# Designing a minibinder for the cyanophage Pam3 plug protein gp18

How can a small protein cover exposed hydrophobic side chains while also satisfying the charged groups and backbone hydrogen-bonding sites around them? That is the problem posed by this site on the cyanophage baseplate Pam3 plug gp18 domain-containing protein, and the starting point is an 80-residue minibinder. All structures and binding outcomes here are computed predictions, and none is an experimental measurement.

Target sequence: MKTISLENRKSQSVIASLDGQNCTIRLNQMQSGLYMDLTVDGNPIIQGVPCLYANRIVRYSYLGFKGELFFLDNEGHSDPSYEGLTDRFPLYYITEAELVQ

Starting binder: GLSLAERVRRAARRRAERRAERYPGYRPFTAPLPLVEGADLDDPDAPVKVFLFLSDAEGNLRVFRYPFPSVREAEAFLEQ

Backbone model:
């Protein structure tokens, strides 16, 4: 399991190598919440998915992403927002081998 | 016998199963257990942060996060 480093910005794009997958993670802060786009090896996997506290972002292996992404809150049970992406709201990656399902 | 890391993993699996019994609709989310940050589980004196995760059918997670000053202490806690 590892943490993906983020910035405290309303909009950002992070390139990460996740278990041999070349991923682009885009985060956009909207009025209703934080939203994620995920591209894996040039293929969009999810677009406009809400980032919620302790909730699986991808969920389904048939989408073509090996592993899982989720946010936690180091100070409570709040959904992530851009002001806390560096420390309060860590984004975790769990590999396919680490998943039970 | 078993390595320290293997003993810790077996203890963590038993602990996660007991925790899942307390939370209807939740099951262990990850394997192998525990997930750790930065730890060499075969070093009994290494500091370790242990994570146990449960998930429901809707993808909601329950997270149990335990910092320990050593893997030895983590094993002792997980065996309880």
């Amino acid at each position: 399991m590892k943490t993906i480093s983020l910035e405290n910005r309303k909009s950002q794009s992070v390139i990460a190598s996740l278990d041999g997958q070349n991923c682009t993670i885009r985060l956009n802060q909207m009025q209703s919440g934080l939203y994620m786009d995920l591209t894996v090896d040039g293929n969009p996997i999810i677009q406009g998915v809400p980032c919620l506290y302790a909730n699986r972002i991808v969920r389904y292996s048939y989408l073509g992403f090996k592993g899982e992404l989720f946010f936690l809150d180091n100070e409570g049970h709040s959904d992530p927002s851009y002001e806390g992406l560096t420390d309060r709201f860590p984004l975790y990656y769990i590999t396919e081998a680490e998943l039970v399902q | 016998g078993l390595s320290l890391a293997e003993r810790v993993r077996r203890a963590a699996r038993r602990r996660a199963e007991r925790r899942a019994e307390r939370y209807p609709g939740y099951r262990p989310f990850t394997a192998p257990l525990p997930l750790v940050e930065g730890a060499d589980l075969d070093d009994p004196d290494a500091p370790v942060k242990v994570f146990l995760f449960l998930s429901d059918a809707e993808g909601n997670l329950r997270v149990f996060r335990y910092p320990f000053p050593s893997v030895r202490e983590a094993e002792a806690f997980l065996e309880q």

In each trial, a script mutates the parent sequence, meaning the best binder so far, and the variant is compared with that parent. Mutated positions always belong to the binder.

## Trial 1

Q: What follows from E to L at position 37, N to I at position 60 and L to V at position 61? Loop residue E37 grazes target T3 and Y92. On binder strand 3, N60 hydrogen-bonds to target N55, while L61 forms a backbone hydrogen bond with target A54 and rests against A54, R56 and F70.

A: Predicted binding is greatly reduced, and the binder cannot be placed reliably. A shorter side chain at 61 and the loss of the amide at 60 may both contribute.

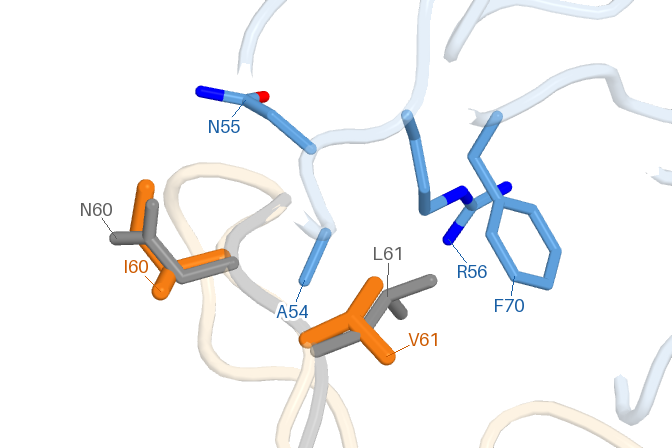
L to V at position 61 and N to I at position 60, with old side chains gray, new ones orange, and target A54, N55, R56 and F70 blue. The close-ups each come from a single predicted structure, whose polar contacts are dashed; the discussion ignores those that don't recur across predictions.

## Trial 2

Q: What about R to Q at position 27, A to Y at position 31 and L to Y at position 61? On binder strand 1, R27 has no lasting contact and A31 pairs its backbone with target E98. Binder L61 lies against target A54, R56 and F70.

A: The variant ranks far lower, and its binding geometry is uncertain. Either tyrosine could be too bulky for its surroundings.

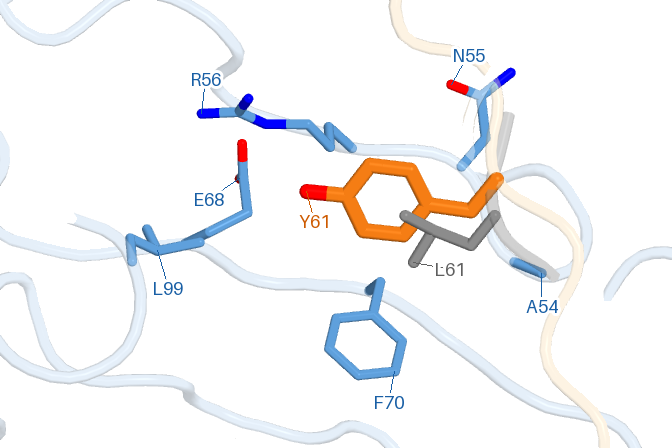
L to Y at position 61, near target A54, R56, E68 and F70.

## Trial 3

Q: How do F to V at position 51 and L to A at position 61 fare? F51, on binder strand 2, covers target M1 and Y92, and L61 covers target A54, R56 and F70.

A: The pair is predicted to destabilize the complex severely, and no dependable arrangement emerges. Shrinking both side chains probably leaves hydrophobic surface uncovered.

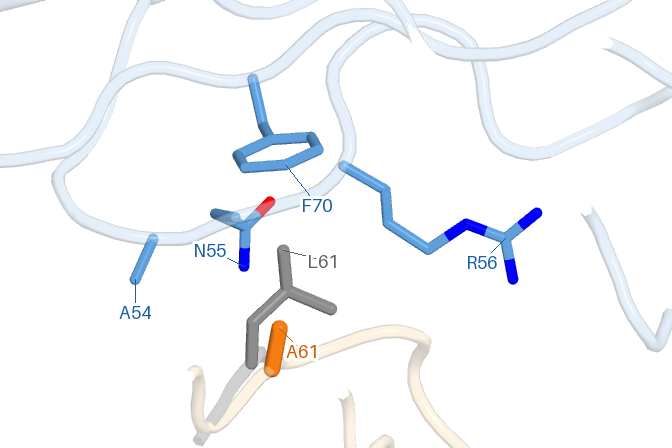
L to A at position 61, overlaid on the parent's pose beside target A54, N55, R56 and F70.

## Trial 4

Q: What happens with just A to Y at position 31 and L to Y at position 61? A31 pairs with the backbone of target E98, and L61 contacts target A54, R56 and F70.

A: The modelled interaction gets much weaker, with no trustworthy placement. The two tyrosines therefore do harm without the mutation at 27, though their separate shares are unknown.

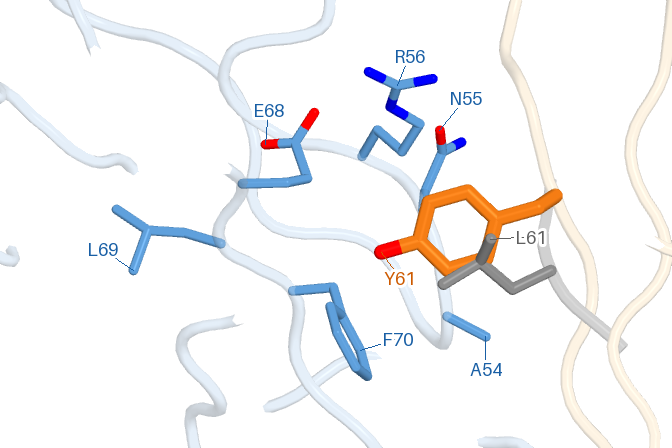
L to Y at position 61, among target A54, R56, L69 and F70.

## Trial 5

Q: What is the effect of P to L at position 28 and F to Y at position 29? P28 brushes target V100. F29 pairs with the V100 backbone and nestles among target R56, E68, F70, I94 and L99.

A: The combination is predicted to be strongly deleterious, and the binder's position is unresolved. Burying a new hydroxyl may be costly, or losing proline may loosen the strand.

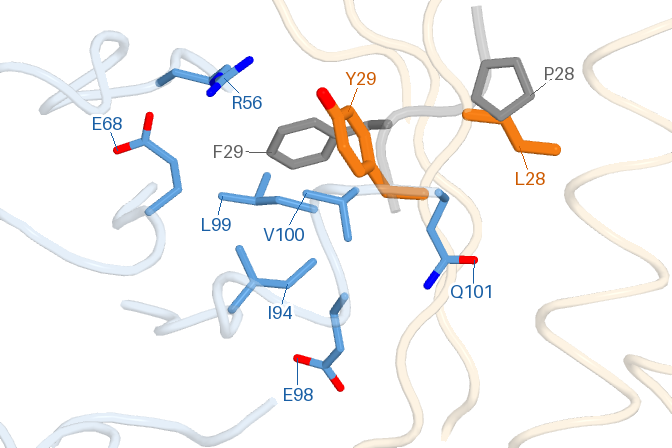
P to L at position 28 and F to Y at position 29, with target R56, I94, L99 and V100.

## Trial 6

Q: How does the binder respond to T to D at position 30 and L to F at position 61? T30 leans on target I94, and L61 on target A54, R56 and F70.

A: It ranks far lower and has no reliable docking. Aspartate would bring charge beside a hydrophobic residue, and a rigid ring may not fit where leucine does.

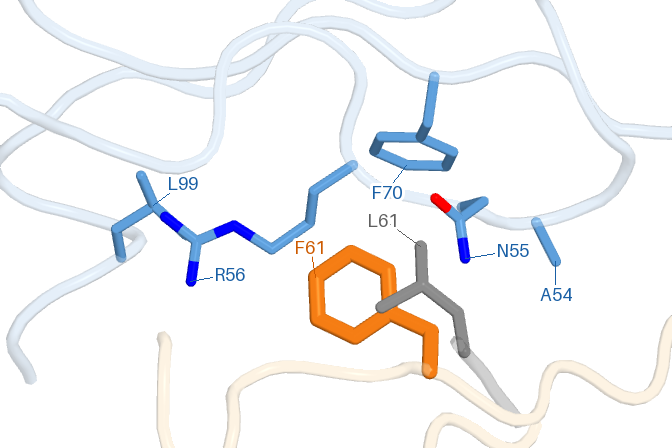
L to F at position 61, beside target A54, R56, F70 and L99.

## Trial 7

Q: What comes of A to T at position 31 and F to W at position 51? A31 has its backbone bond to target E98, and F51 touches target M1 and Y92.

A: Predicted binding is improved, and this variant becomes the parent sequence. T31 keeps the backbone bond, while W51 reaches target L72 as well as M1 and Y92. The larger ring may bury more surface, and threonine generally suits strands, so either could help.

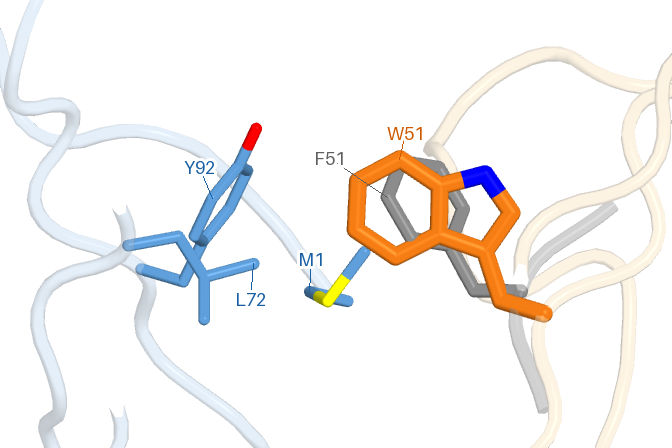
F to W at position 51, with target M1, L72 and Y92.

## Trial 8

Q: What about P to L at position 32, W to F at position 51 and R to P at position 65? P32 has no consistent partner, W51 covers target M1, L72 and Y92, and R65, on binder strand 3, skims target L72, D73 and N74.

A: The variant ranks higher, and all three mutations are carried forward. The binder shifts on the target: L32 grazes target M1 and E98, F51 meets target M1 and L72, and P65 makes no lasting contact. Binder R13 reaches target Q101, and T31 settles against target M1 and hydrogen-bonds to its backbone. F29 gives up target R56, E68 and the V100 backbone bond. Removing one proline and adding another may reshape the strands to allow this seating.

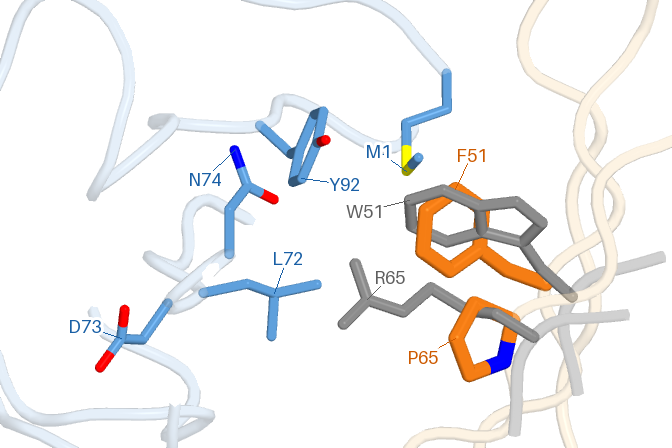
W to F at position 51 and R to P at position 65, near target M1, L72, N74 and Y92.

## Trial 9

Q: How do L to Y at position 32 and P to I at position 34 fare? Both old residues, on binder strand 1, lightly contact target M1, and L32 also grazes target E98.

A: The modelled interaction gets much weaker. Y32 lies against target M1 and hydrogen-bonds to its backbone, while I34 finds no stable partner. F29 regains its earlier contacts, but R13 loses target Q101 and T31 loses target M1. The mutations appear to undo the previous shift, perhaps at a cost the new hydrogen bond cannot repay.

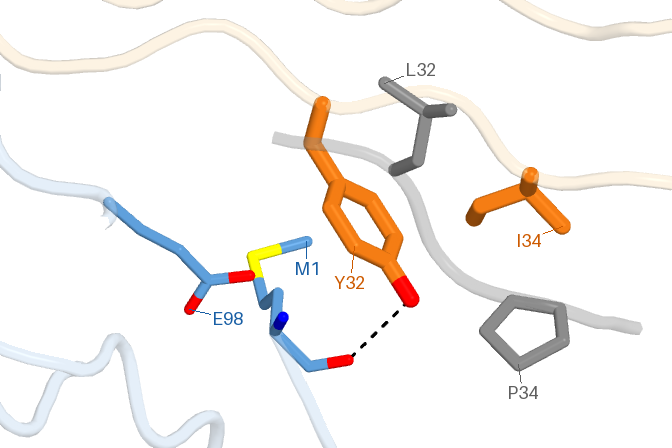
L to Y at position 32 and P to I at position 34, with target M1 and E98.

## Trial 10

Q: What follows from T to V at position 31 and E to R at position 58? T31 touches target M1 and I94 and hydrogen-bonds to target E98 and the M1 backbone. E58, in a binder loop, makes a backbone hydrogen bond to target R59.

A: The pair is predicted to stabilize the complex and enters the parent sequence. V31 keeps only the packing against target M1, R58 just brushes target R59, and F29 gains target Q101. A nonpolar valine may suit methionine better, but the contacts do not clearly explain a gain that comes with lost hydrogen bonds.

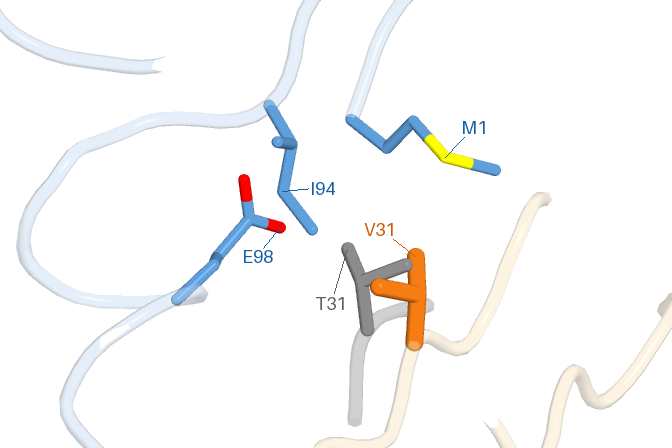
T to V at position 31, beside target M1, I94 and E98.

## Trial 11

Q: What happens with S to D at position 55 and L to V at position 61? S55, on binder strand 2, hydrogen-bonds to target R56, and L61 contacts target A54, R56 and F70.

A: Predicted binding is sharply reduced, even though D55 forms a salt bridge with target R56. V61 retains target A54 and R56 but no longer reaches F70. Elsewhere, T30 loses its hydrogen bond to target Q101, and L33 leaves target M1. The lost packing plausibly outweighs the new charge pair.

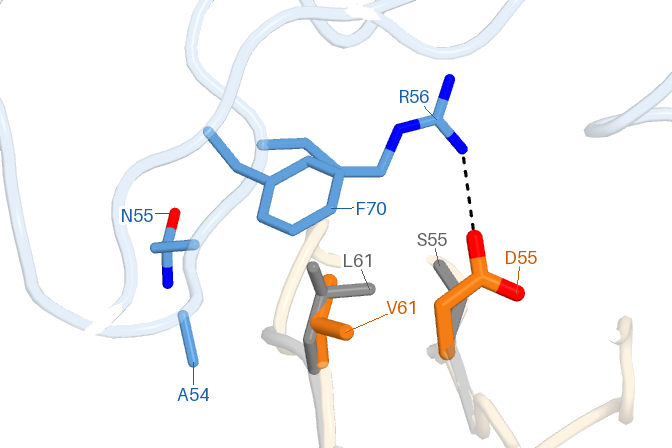
S to D at position 55 and L to V at position 61, with target A54, R56 and F70.

## Trial 12

Q: What is the effect of R to V at position 13 and G to Y at position 59? R13, on binder helix 1, hydrogen-bonds to the backbone of target Q101. G59, on strand 3, pairs with the backbone of target R56.

A: The variant ranks lower. Y59 keeps the pairing, contacts target R56, R59 and Y60, and hydrogen-bonds to Y60. However, V13 has no regular partner, and S55 loses its bond to target R56. Those polar links, or glycine's flexibility, may be worth more than the added packing.

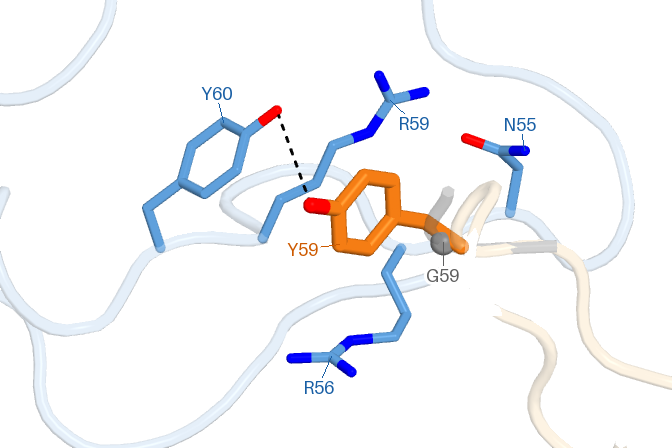
G to Y at position 59, near target N55, R56, R59 and Y60.

## Trial 13

Q: What comes of F to Y at position 29 and V to F at position 63? F29 now sits against target I94, L99 and Q101, and V63, on binder strand 3, against target L72.

A: The mutations are predicted to be highly deleterious, leaving no credible bound arrangement. Both variants carrying Y29 fare badly, which suggests the hydroxyl is unwelcome, although F63 could also crowd target L72.

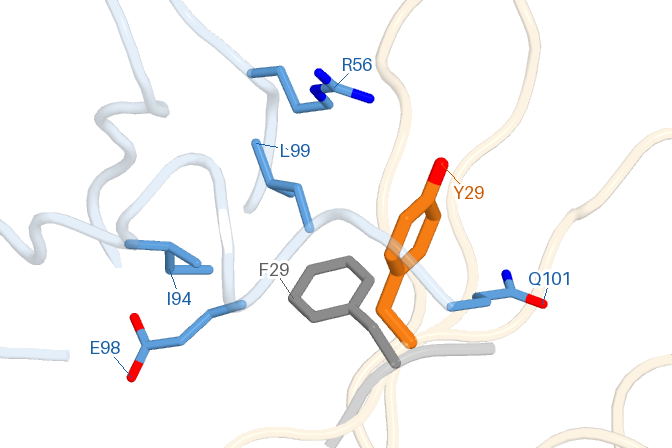
F to Y at position 29, among target R56, I94, L99 and Q101.

## Trial 14

Q: How do T to N at position 30 and L to M at position 33 fare? T30 hydrogen-bonds to target Q101 through both backbone and side chain, and L33 rests on target M1.

A: The modelled interaction gets weaker. M33 still contacts target M1 and V31 gains target E98, but N30 only grazes E98. Losing the bonds to target Q101 seems the likeliest cause.

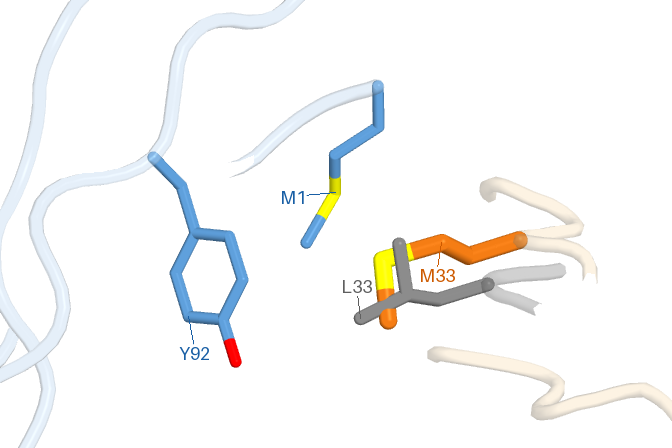
L to M at position 33, beside target M1 and Y92.

## Trial 15

Q: What about T to Q at position 30 and F to L at position 51? T30 bonds to target Q101, and F51 spans target M1, L72 and Y92.

A: The variant ranks far lower and cannot be positioned with confidence. Glutamine may be too long to reproduce threonine's bonding, and leucine may cover the hydrophobic patch less well than a ring.

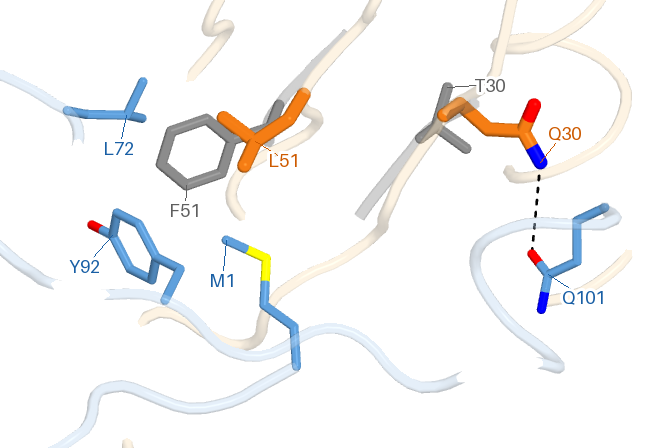
T to Q at position 30 and F to L at position 51, with target M1, L72, Y92 and Q101.

## Trial 16

Q: What follows from R to E at position 58 and N to A at position 60? R58 lightly touches target R59, and N60 hydrogen-bonds to target N55.

A: Predicted binding is essentially unchanged, and the parent sequence stays. E58 recovers the backbone bond to target R59, while A60 merely skims target A54 and N55. The gain and loss may cancel, or neither may matter much.

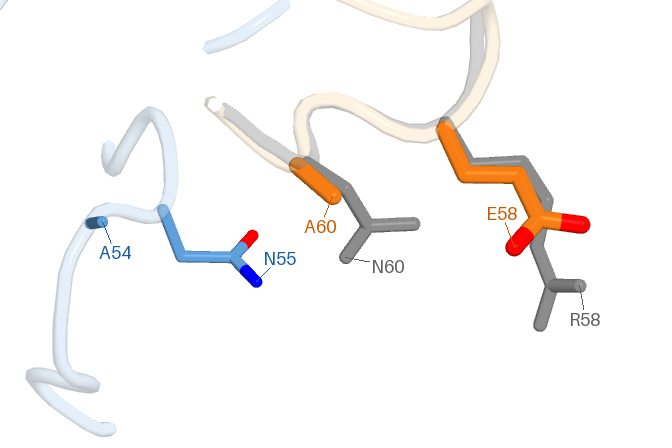
R to E at position 58 and N to A at position 60, with target A54 and N55.

## Trial 17

Q: What happens with G to Q at position 59 and N to S at position 60? G59 pairs with the backbone of target R56, and N60 bonds to target N55.

A: The pair is predicted to destabilize the complex greatly. Q59 keeps the pairing and touches target R59, S60 only brushes target A54 and N55, and T30 loses a hydrogen bond to target Q101. Since alanine at 60 is tolerated in trial 16, replacing glycine is the stronger suspect, though that mutation is never tested alone.

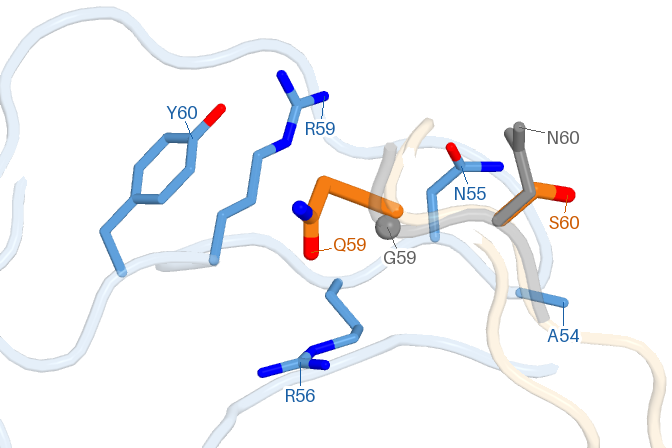
G to Q at position 59 and N to S at position 60, near target A54, N55, R56 and R59.

## What this target wants from a binder

The best design comes from trial 10 and ranks far above the start, with a confidently predicted interface. It carries A to V at position 31, P to L at position 32, E to R at position 58 and R to P at position 65.

Final binder: GLSLAERVRRAARRRAERRAERYPGYRPFTVLLPLVEGADLDDPDAPVKVFLFLSDARGNLRVFPYPFPSVREAEAFLEQ

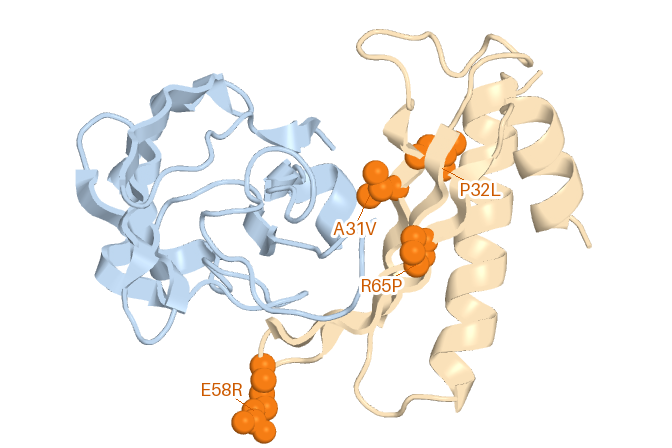
The final complex, with the target pale blue, the binder pale orange and side chains that differ from the start as orange spheres.

Because every trial combines mutations, preferences at single positions are inferences. The predictions favor a closely fitted hydrophobic core. Leucine at 61 reaches target F70, and an aromatic residue at 51, either F or W, spans target M1, L72 and Y92. Phenylalanine at 29 meets target I94 and L99. Binder V31, L33 and F53 gather around target M1, and V63 covers target L72.

Around that core, the predictions favor backbone pairing from binder G59 and L61 to target R56 and A54, with hydrogen bonds from binder R13 and T30 to target Q101 and from S55 to target R56. Positions 58 and 60 appear more forgiving.

They disfavor smaller or aromatic residues at 61, aliphatic residues at 51, tyrosine at 29, and the replacements tried for T30 and G59. An added salt bridge or hydrogen bond is no assurance of better predicted binding when established contacts are lost elsewhere.